Interviewer: The target is a bacterial P-II family nitrogen regulator.

Target sequence: MREIKAFIRVNVVDRVIQALEAARITNITVIDVRAVWVGHERPPHEVHYSLELAERYMNVARLETLVSDEDAEGVIELIRKSAHTGRPGDGVVYAVPVEGVVHIRTGRRDREAVERRMTADRGPASGSVADRKASPGSATRDSMDS

Starting minibinder: GKLREPREFTFKTIFEKDGKKYYLVVSLVDAGRTVYTIINLFEIIDGRLRYVTKEMKRRKAKPDVSDEALEKEAARIFEKALKEVLR

Co-folded model of the target and the binder:
């Protein structure tokens, strides 16, 4: 498992979340952070310079999601593209190894710990028995339109 | 559903209180589904900014809200924040 961390502008957070949801990634945490720029290439006594740098980084959030190792590269690229404005201060995205993930309520592990049934997007699930038997490495779940 | 382009309205001022200089920046960001209100307060020390506080609030974005209406909301939040920090 990998934890994906992204530091992105607040104004693109919903666009990134929408892209992740479309890719069936719904374990998403957004964290309010104080991004600090120290400005080692410029004199620290110039107020105008300090104000400009603060404005570049002050409206940043951290986004986190847990994915499989095989999905990590694709999720990094998805976040990068979705958060891109082309302006300085677009941020960074990277992956951190996680040895184990456990869903607190169910005890499900790894991929099954973060996988959702997507019931909010599909309405009532027809396979309630299958929900109790949802197993790791299982074949396709039915996608029910109705 | 497709997201609208983000809209951002920022109000800012430098003020003095108790012999110290501060920089208050209030941003209202309509990110499409969510409106974020971000209140950043810095102290200005030797031409550098140091965080005093940062506050981020969220509300559901409303359909069909004009830029003017969002800007007025941002201005009102800014005036309230400035009044609080000057208290």
């Amino acid at each position: 498992m990998r934890e994906i961390k992204a530091f992105i502008r607040v104004n693109v957070v919903d666009r990134v979340i929408q892209a992740l949801e479309a890719a069936r990634i719904t374990n998403i945490t957004v964290i309010d952070v104080r991004a600090v720029w120290v400005g080692h290439e410029r004199p620290p006594h110039e107020v105008h310079y300090s104000l400009e740098l603060a404005e570049r980084y002050m409206n940043v959030a951290r986004l986190e999601t847990l994915v499989s190792d095989e999905d990590a590269e694709g999720v990094i690229e998805l976040i990068r593209k979705s958060a891109h404005t082309g302006r300085p201060g677009d941020g960074v995205v990277y992956a951190v190894p996680v040895e184990g993930v456990v869903h607190i309520r169910t005890g499900r592990r790894d991929r099954e710990a973060v996988e959702r049934r997507m019931t909010a997007d599909r309405g009532p699930a027809s396979g309630s028995v299958a929900d109790r038997k949802a197993s790791p490495g299982s074949a396709t779940r039915d996608s029910m339109d109705s | 559903g497709k997201l609208r382009e983000p809209r951002e309205f920022t109000f800012k001022t430098i003020f003095e209180k108790d012999g110290k200089k501060y920089y208050l920046v209030v941003s209202l960001v309509d990110a499409g589904r969510t409106v974020y209100t971000i209140i950043n307060l810095f102290e200005i020390i030797d031409g550098r900014l140091r965080y005093v506080t940062k506050e981020m609030k969220r509300r559901k974005a409303k359909p069909d809200v004009s830029d003017e209406a969002l800007e007025k909301e941002a201005a009102r939040i800014f005036e309230k924040a400035l009044k609080e920090v000057l208290r």

Designer: All structures and effects on binding here are computed, not measured.

Interviewer: What does the binder mutation Tyr51Glu do?

Designer: Tyr51, on strand 4, rests against target Arg34 and Val36. The candidate scores far below the starting design and has no reliable pose. Glutamate probably cannot replace the ring's broad packing surface.

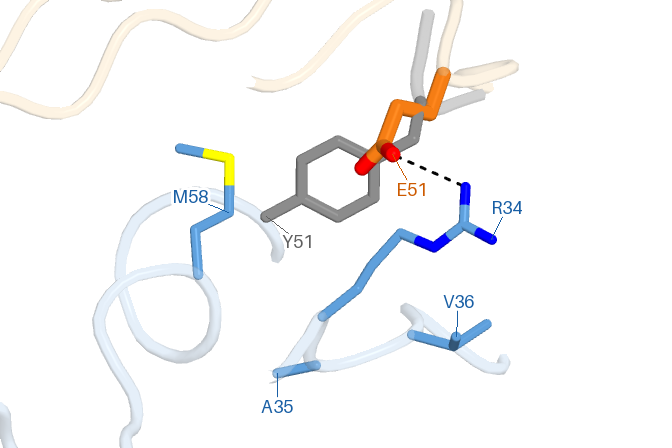
Tyr51Glu near target Arg34 and Val36, with the old side chain gray, the new one orange and target residues blue. The close-ups each come from a single predicted structure, whose polar contacts are dashed; only those that persist from model to model count as bonds in the text.

Interviewer: And Lys54Ala, on the same strand?

Designer: Lys54 lies against target Arg34 and hydrogen-bonds to the backbone of Val33, Met58 and Val60. Alanine is inferior by the score, and the binder's placement becomes uncertain. A methyl group is presumably too short to reach that patch.

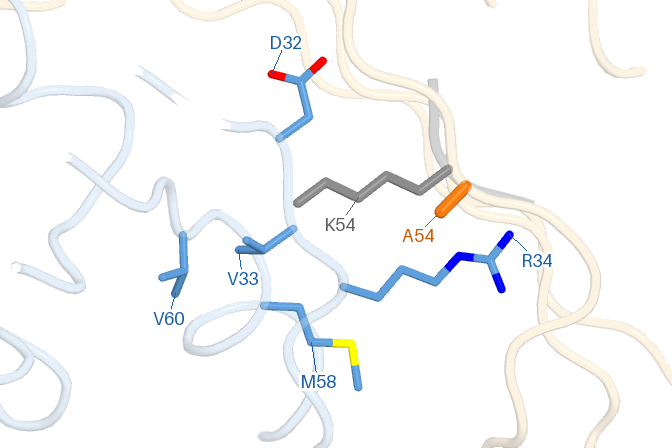
Lys54Ala beside target Val33, Arg34, Met58 and Val60.

Interviewer: What about Met56Arg?

Designer: Met56, further along strand 4, touches target Asp32. This scores below the incumbent, still the starting design. Arginine adds a salt bridge to Asp32, but binder Phe42 and Leu49 lose contacts. The bridge may not repay the cost of stripping water from both charges.

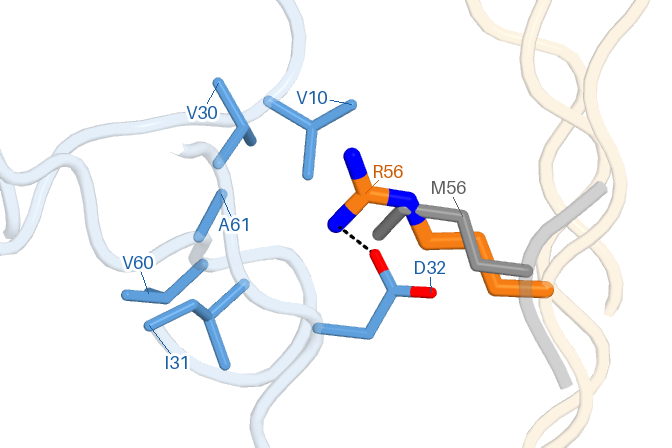
Met56Arg near target Asp32 and Val60.

Interviewer: How does Arg48Asn fare?

Designer: Arg48, on strand 4, only grazes target Val38 and Ser50. The candidate scores about level with the incumbent, which stays. Asparagine brushes target Tyr49, so neither side chain seems to contribute much.

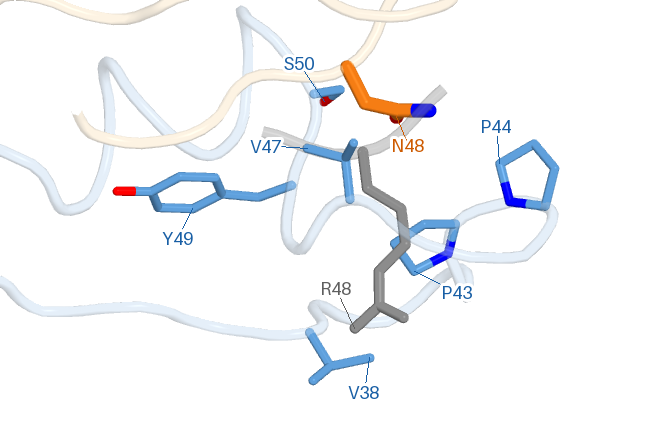
Arg48Asn among target Val38, Tyr49 and Ser50.

Interviewer: And Pro6His?

Designer: This loop proline sits against target Asn11. Histidine scores below it. The Asn11 contact survives, but binder Leu3 loses target Asp14, and binder Glu8 its hydrogen bond to target Asn59. Proline's rigidity may hold those neighbours in place.

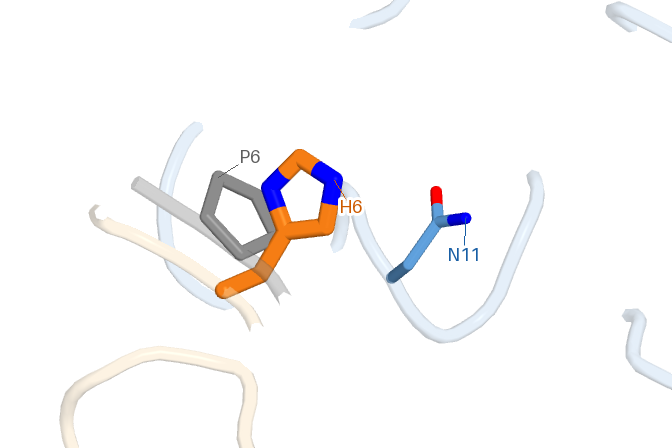
Pro6His beside target Asn11.

Interviewer: What happens with Glu8Leu?

Designer: Glu8, on strand 1, hydrogen-bonds to target Asn11 and Asn59. By the score, the mutation is inferior. Leucine finds no lasting contact, probably because a hydrocarbon offers those amides no bonding partner.

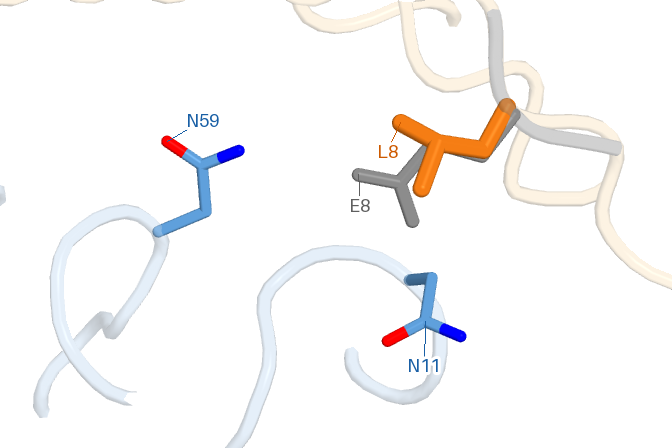
Glu8Leu near target Asn11 and Asn59.

Interviewer: And Lys54Gln?

Designer: That replaces the lysine bonded to the target backbone around Arg34. It scores above the incumbent and is carried forward. Glutamine keeps the Arg34 packing without those hydrogen bonds, and binder Glu8 and Thr34 also lose bonds, so the contacts don't explain the gain. Perhaps it avoids burying a charge while keeping reach that alanine lacks.

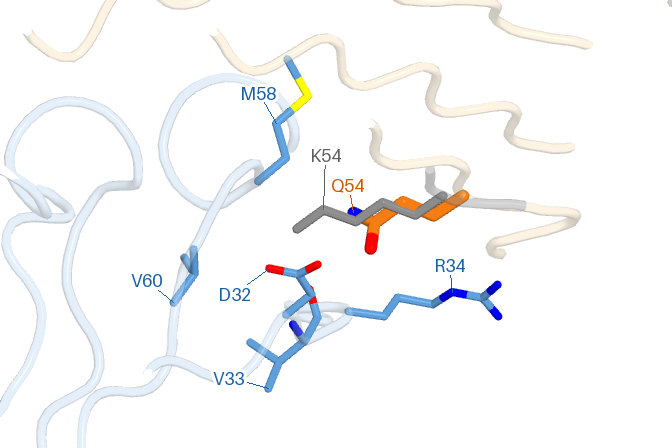
Lys54Gln beside target Val33, Arg34 and Val60.

Interviewer: What does Phe42Val do?

Designer: Phe42, on strand 3, lightly touches target Ala54. Valine is inferior by the score. It only skims target Met58, while binder Gly47 loses its bond to target Ser50 and binder Tyr51 leaves target Arg34. The ring may help seat the surrounding sheet.

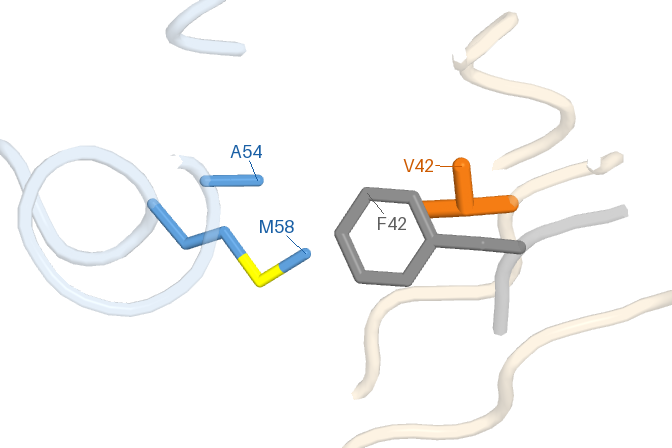
Phe42Val near target Ala54 and Met58.

Interviewer: How about Asp46Trp + Leu49Phe?

Designer: Loop residue Asp46 grazes target Pro44, and Leu49, on strand 4, meets target Ser50 and Leu51. The pair scores below the incumbent. Tryptophan has no steady partner, while phenylalanine keeps leucine's contacts and adds a backbone bond to target Tyr49. The binder shifts, possibly to accommodate the bulk, but either mutation could be responsible.

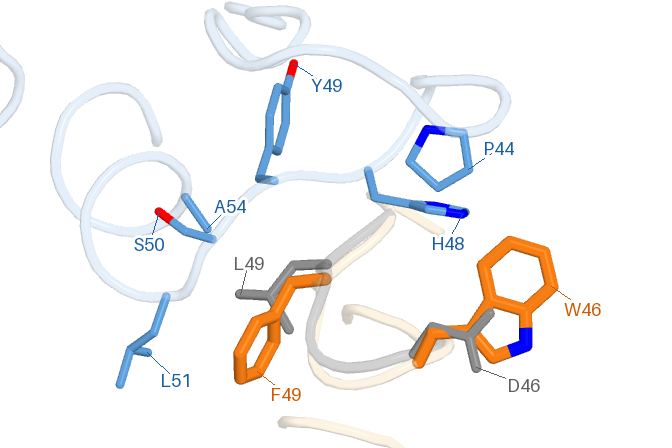
Asp46Trp + Leu49Phe near target Pro44, Tyr49 and Leu51, with the old binder laid onto the new pose.

Interviewer: And Met56Tyr?

Designer: Methionine still lies against target Asp32. Tyrosine is superior by the score and joins Gln54 in the incumbent. It retains that packing and hydrogen-bonds to the backbone of target Val33 and Val60. Its hydroxyl plausibly satisfies backbone groups that binder Lys54 once served.

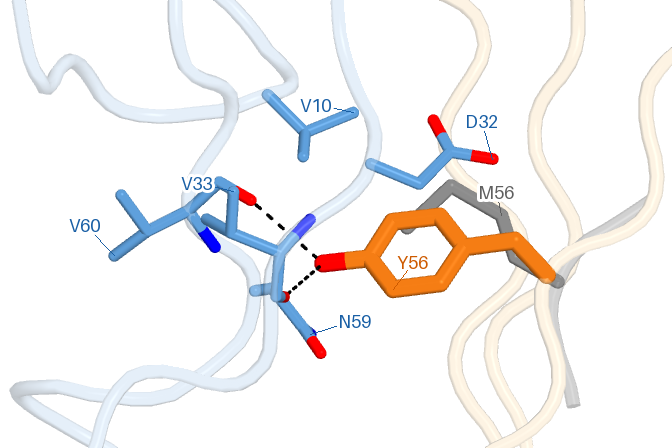
Met56Tyr beside target Asp32, Val33 and Val60.

Interviewer: What comes of Ala31Thr + Tyr56Phe?

Designer: Ala31, in a loop, nestles against target Asn11 and Asp14, and Tyr56 makes the bonds just described. Together they score below the incumbent. Phenylalanine keeps only the packing. Threonine bonds to Asp14 but leaves Asn11, and binder Arg33 loses its backbone bond to Asp14. The missing hydroxyl, the disturbed loop or both could matter.

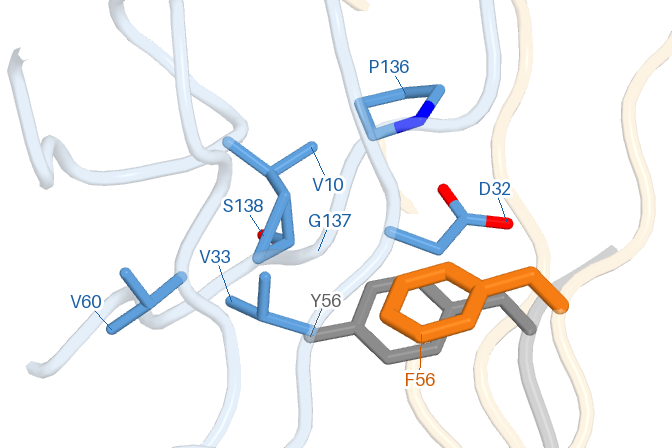
Tyr56Phe near target Asp32, Val33 and Val60.

Interviewer: And Ala31Leu alone?

Designer: Replacing the same alanine beside target Asn11 and Asp14 gives a candidate far inferior by the score. No dependable pose emerges, and I suspect leucine has no room against the target helix.

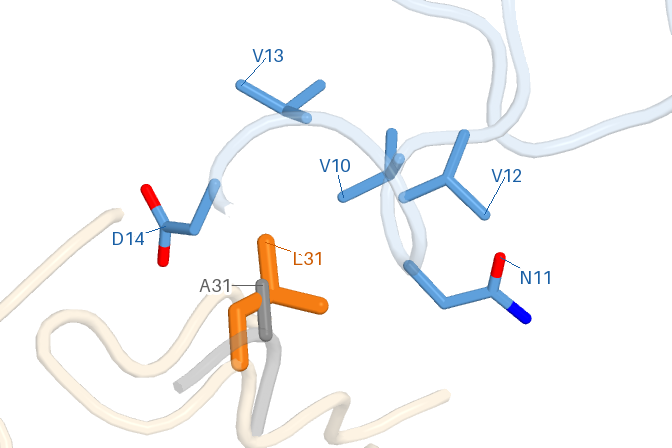
Ala31Leu near target Asn11 and Asp14, with the variant laid onto the earlier design's pose.

Interviewer: What about Tyr23Glu + Tyr36Gln?

Designer: Tyr23, on strand 2, touches target Leu51 and hydrogen-bonds to Glu55. Tyr36, on strand 3, covers target Val10. The candidate scores far below the incumbent and cannot be placed with confidence. Losing both rings probably costs packing, and Glu23 may repel target Glu55, though the effects aren't separated.

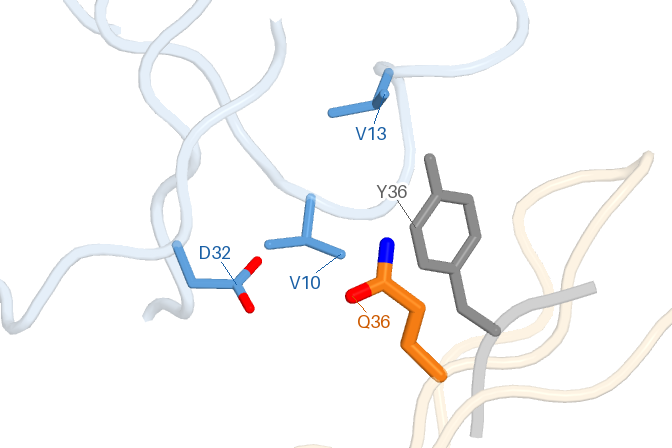
Tyr36Gln near target Val10, Val13 and Asp32.

Interviewer: And Tyr36Trp + Arg48Glu?

Designer: Tyr36 rests on target Val10, while Arg48 now skims target His40, Glu41 and Ser50. This pair scores above the incumbent, and both are kept. Tryptophan spans target Val10, Val13, Val30 and Ala61, and glutamate forms a salt bridge with target Arg42. Fuller hydrophobic coverage and complementary charge could each help, but neither is isolated.

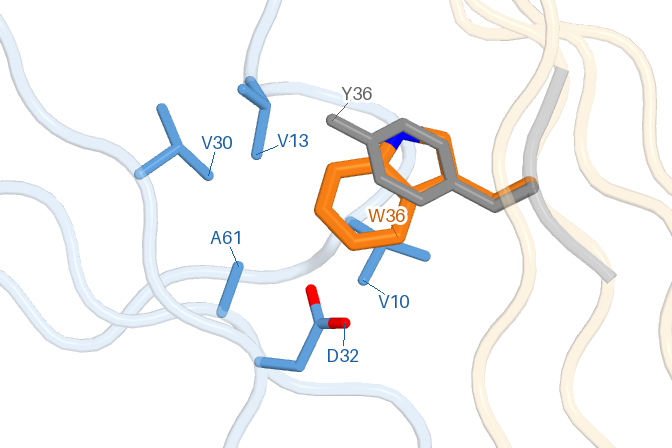
Tyr36Trp among target Val10, Val13, Val30 and Ala61.

Interviewer: How does Tyr23His + Trp36Ala do?

Designer: Tyr23 engages target Leu51 and Glu55, and Trp36 covers that hydrophobic patch. By the score, the result is far inferior. Histidine preserves tyrosine's contacts, but alanine scarcely reaches target Val10 and the binder moves. That suggests the lost tryptophan matters more, without clearing histidine.

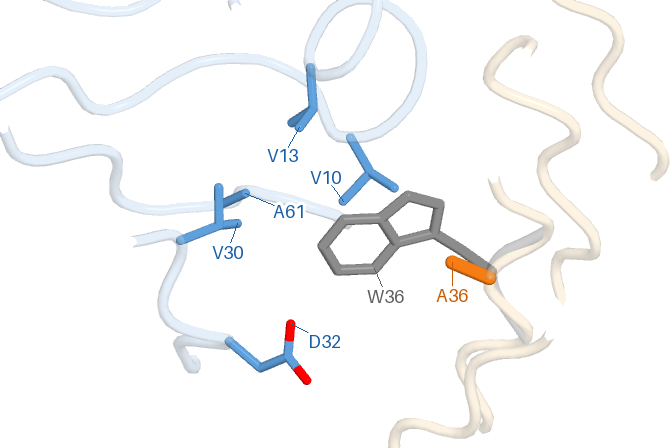
Trp36Ala near target Val10, Val13, Val30 and Ala61.

Interviewer: And Leu3Tyr + Glu48Leu?

Designer: Leu3, in the opening loop, lies along target Asp14, Arg15 and Gln18, and Glu48 pairs with target Arg42. The candidate scores far below the incumbent. Tyrosine keeps only Arg15, and leucine trades the salt bridge for target His40, His48 and Tyr49. Poorer fit against the helix or the lost charge pair might account for it.

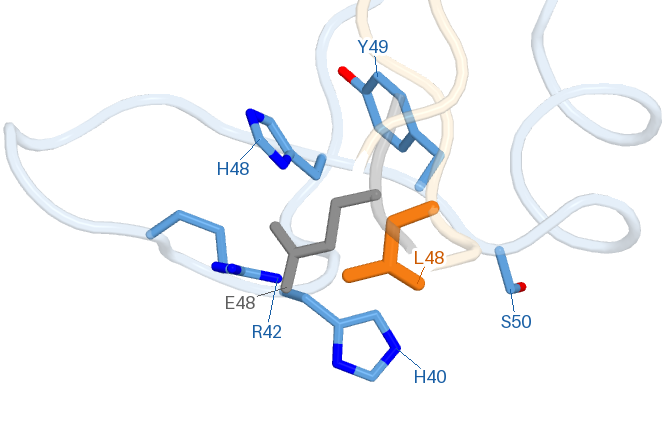
Glu48Leu among target His40, Arg42, His48 and Tyr49.

Interviewer: Which design comes out best overall?

Designer: The one carrying Tyr36Trp + Arg48Glu + Lys54Gln + Met56Tyr. It scores far above the start, with a confidently predicted interface.

Its sequence: GKLREPREFTFKTIFEKDGKKYYLVVSLVDAGRTVWTIINLFEIIDGELRYVTQEYKRRKAKPDVSDEALEKEAARIFEKALKEVLR

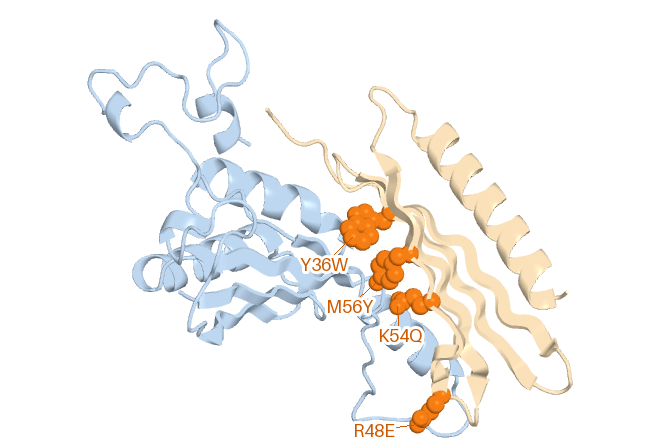
The final complex, with the target pale blue, the binder pale orange and side chains that differ from the start as orange spheres.

Interviewer: So what does this target want from a binder?

Designer: The predictions favor aromatic side chains across the binder's sheet: Trp36 over the target's Val10 patch, Tyr51 on target Arg34 and Val36, and Tyr56 bonding to the target backbone. Phe42 appears to support the sheet, and Tyr23 meets target Leu51 and Glu55. They also favor neutral glutamine at binder position 54, a hydrogen-bonding residue at 8 and proline at 6. An acid at 48 facing target Arg42 and leucine at 3 look suitable, although their evidence, like that for positions 23 and 36, comes from paired mutations.

They disfavor bulk at binder position 31, arginine at 56, and small or charged replacements for the interface rings. An added salt bridge or hydrogen bond does not by itself ensure better predicted binding.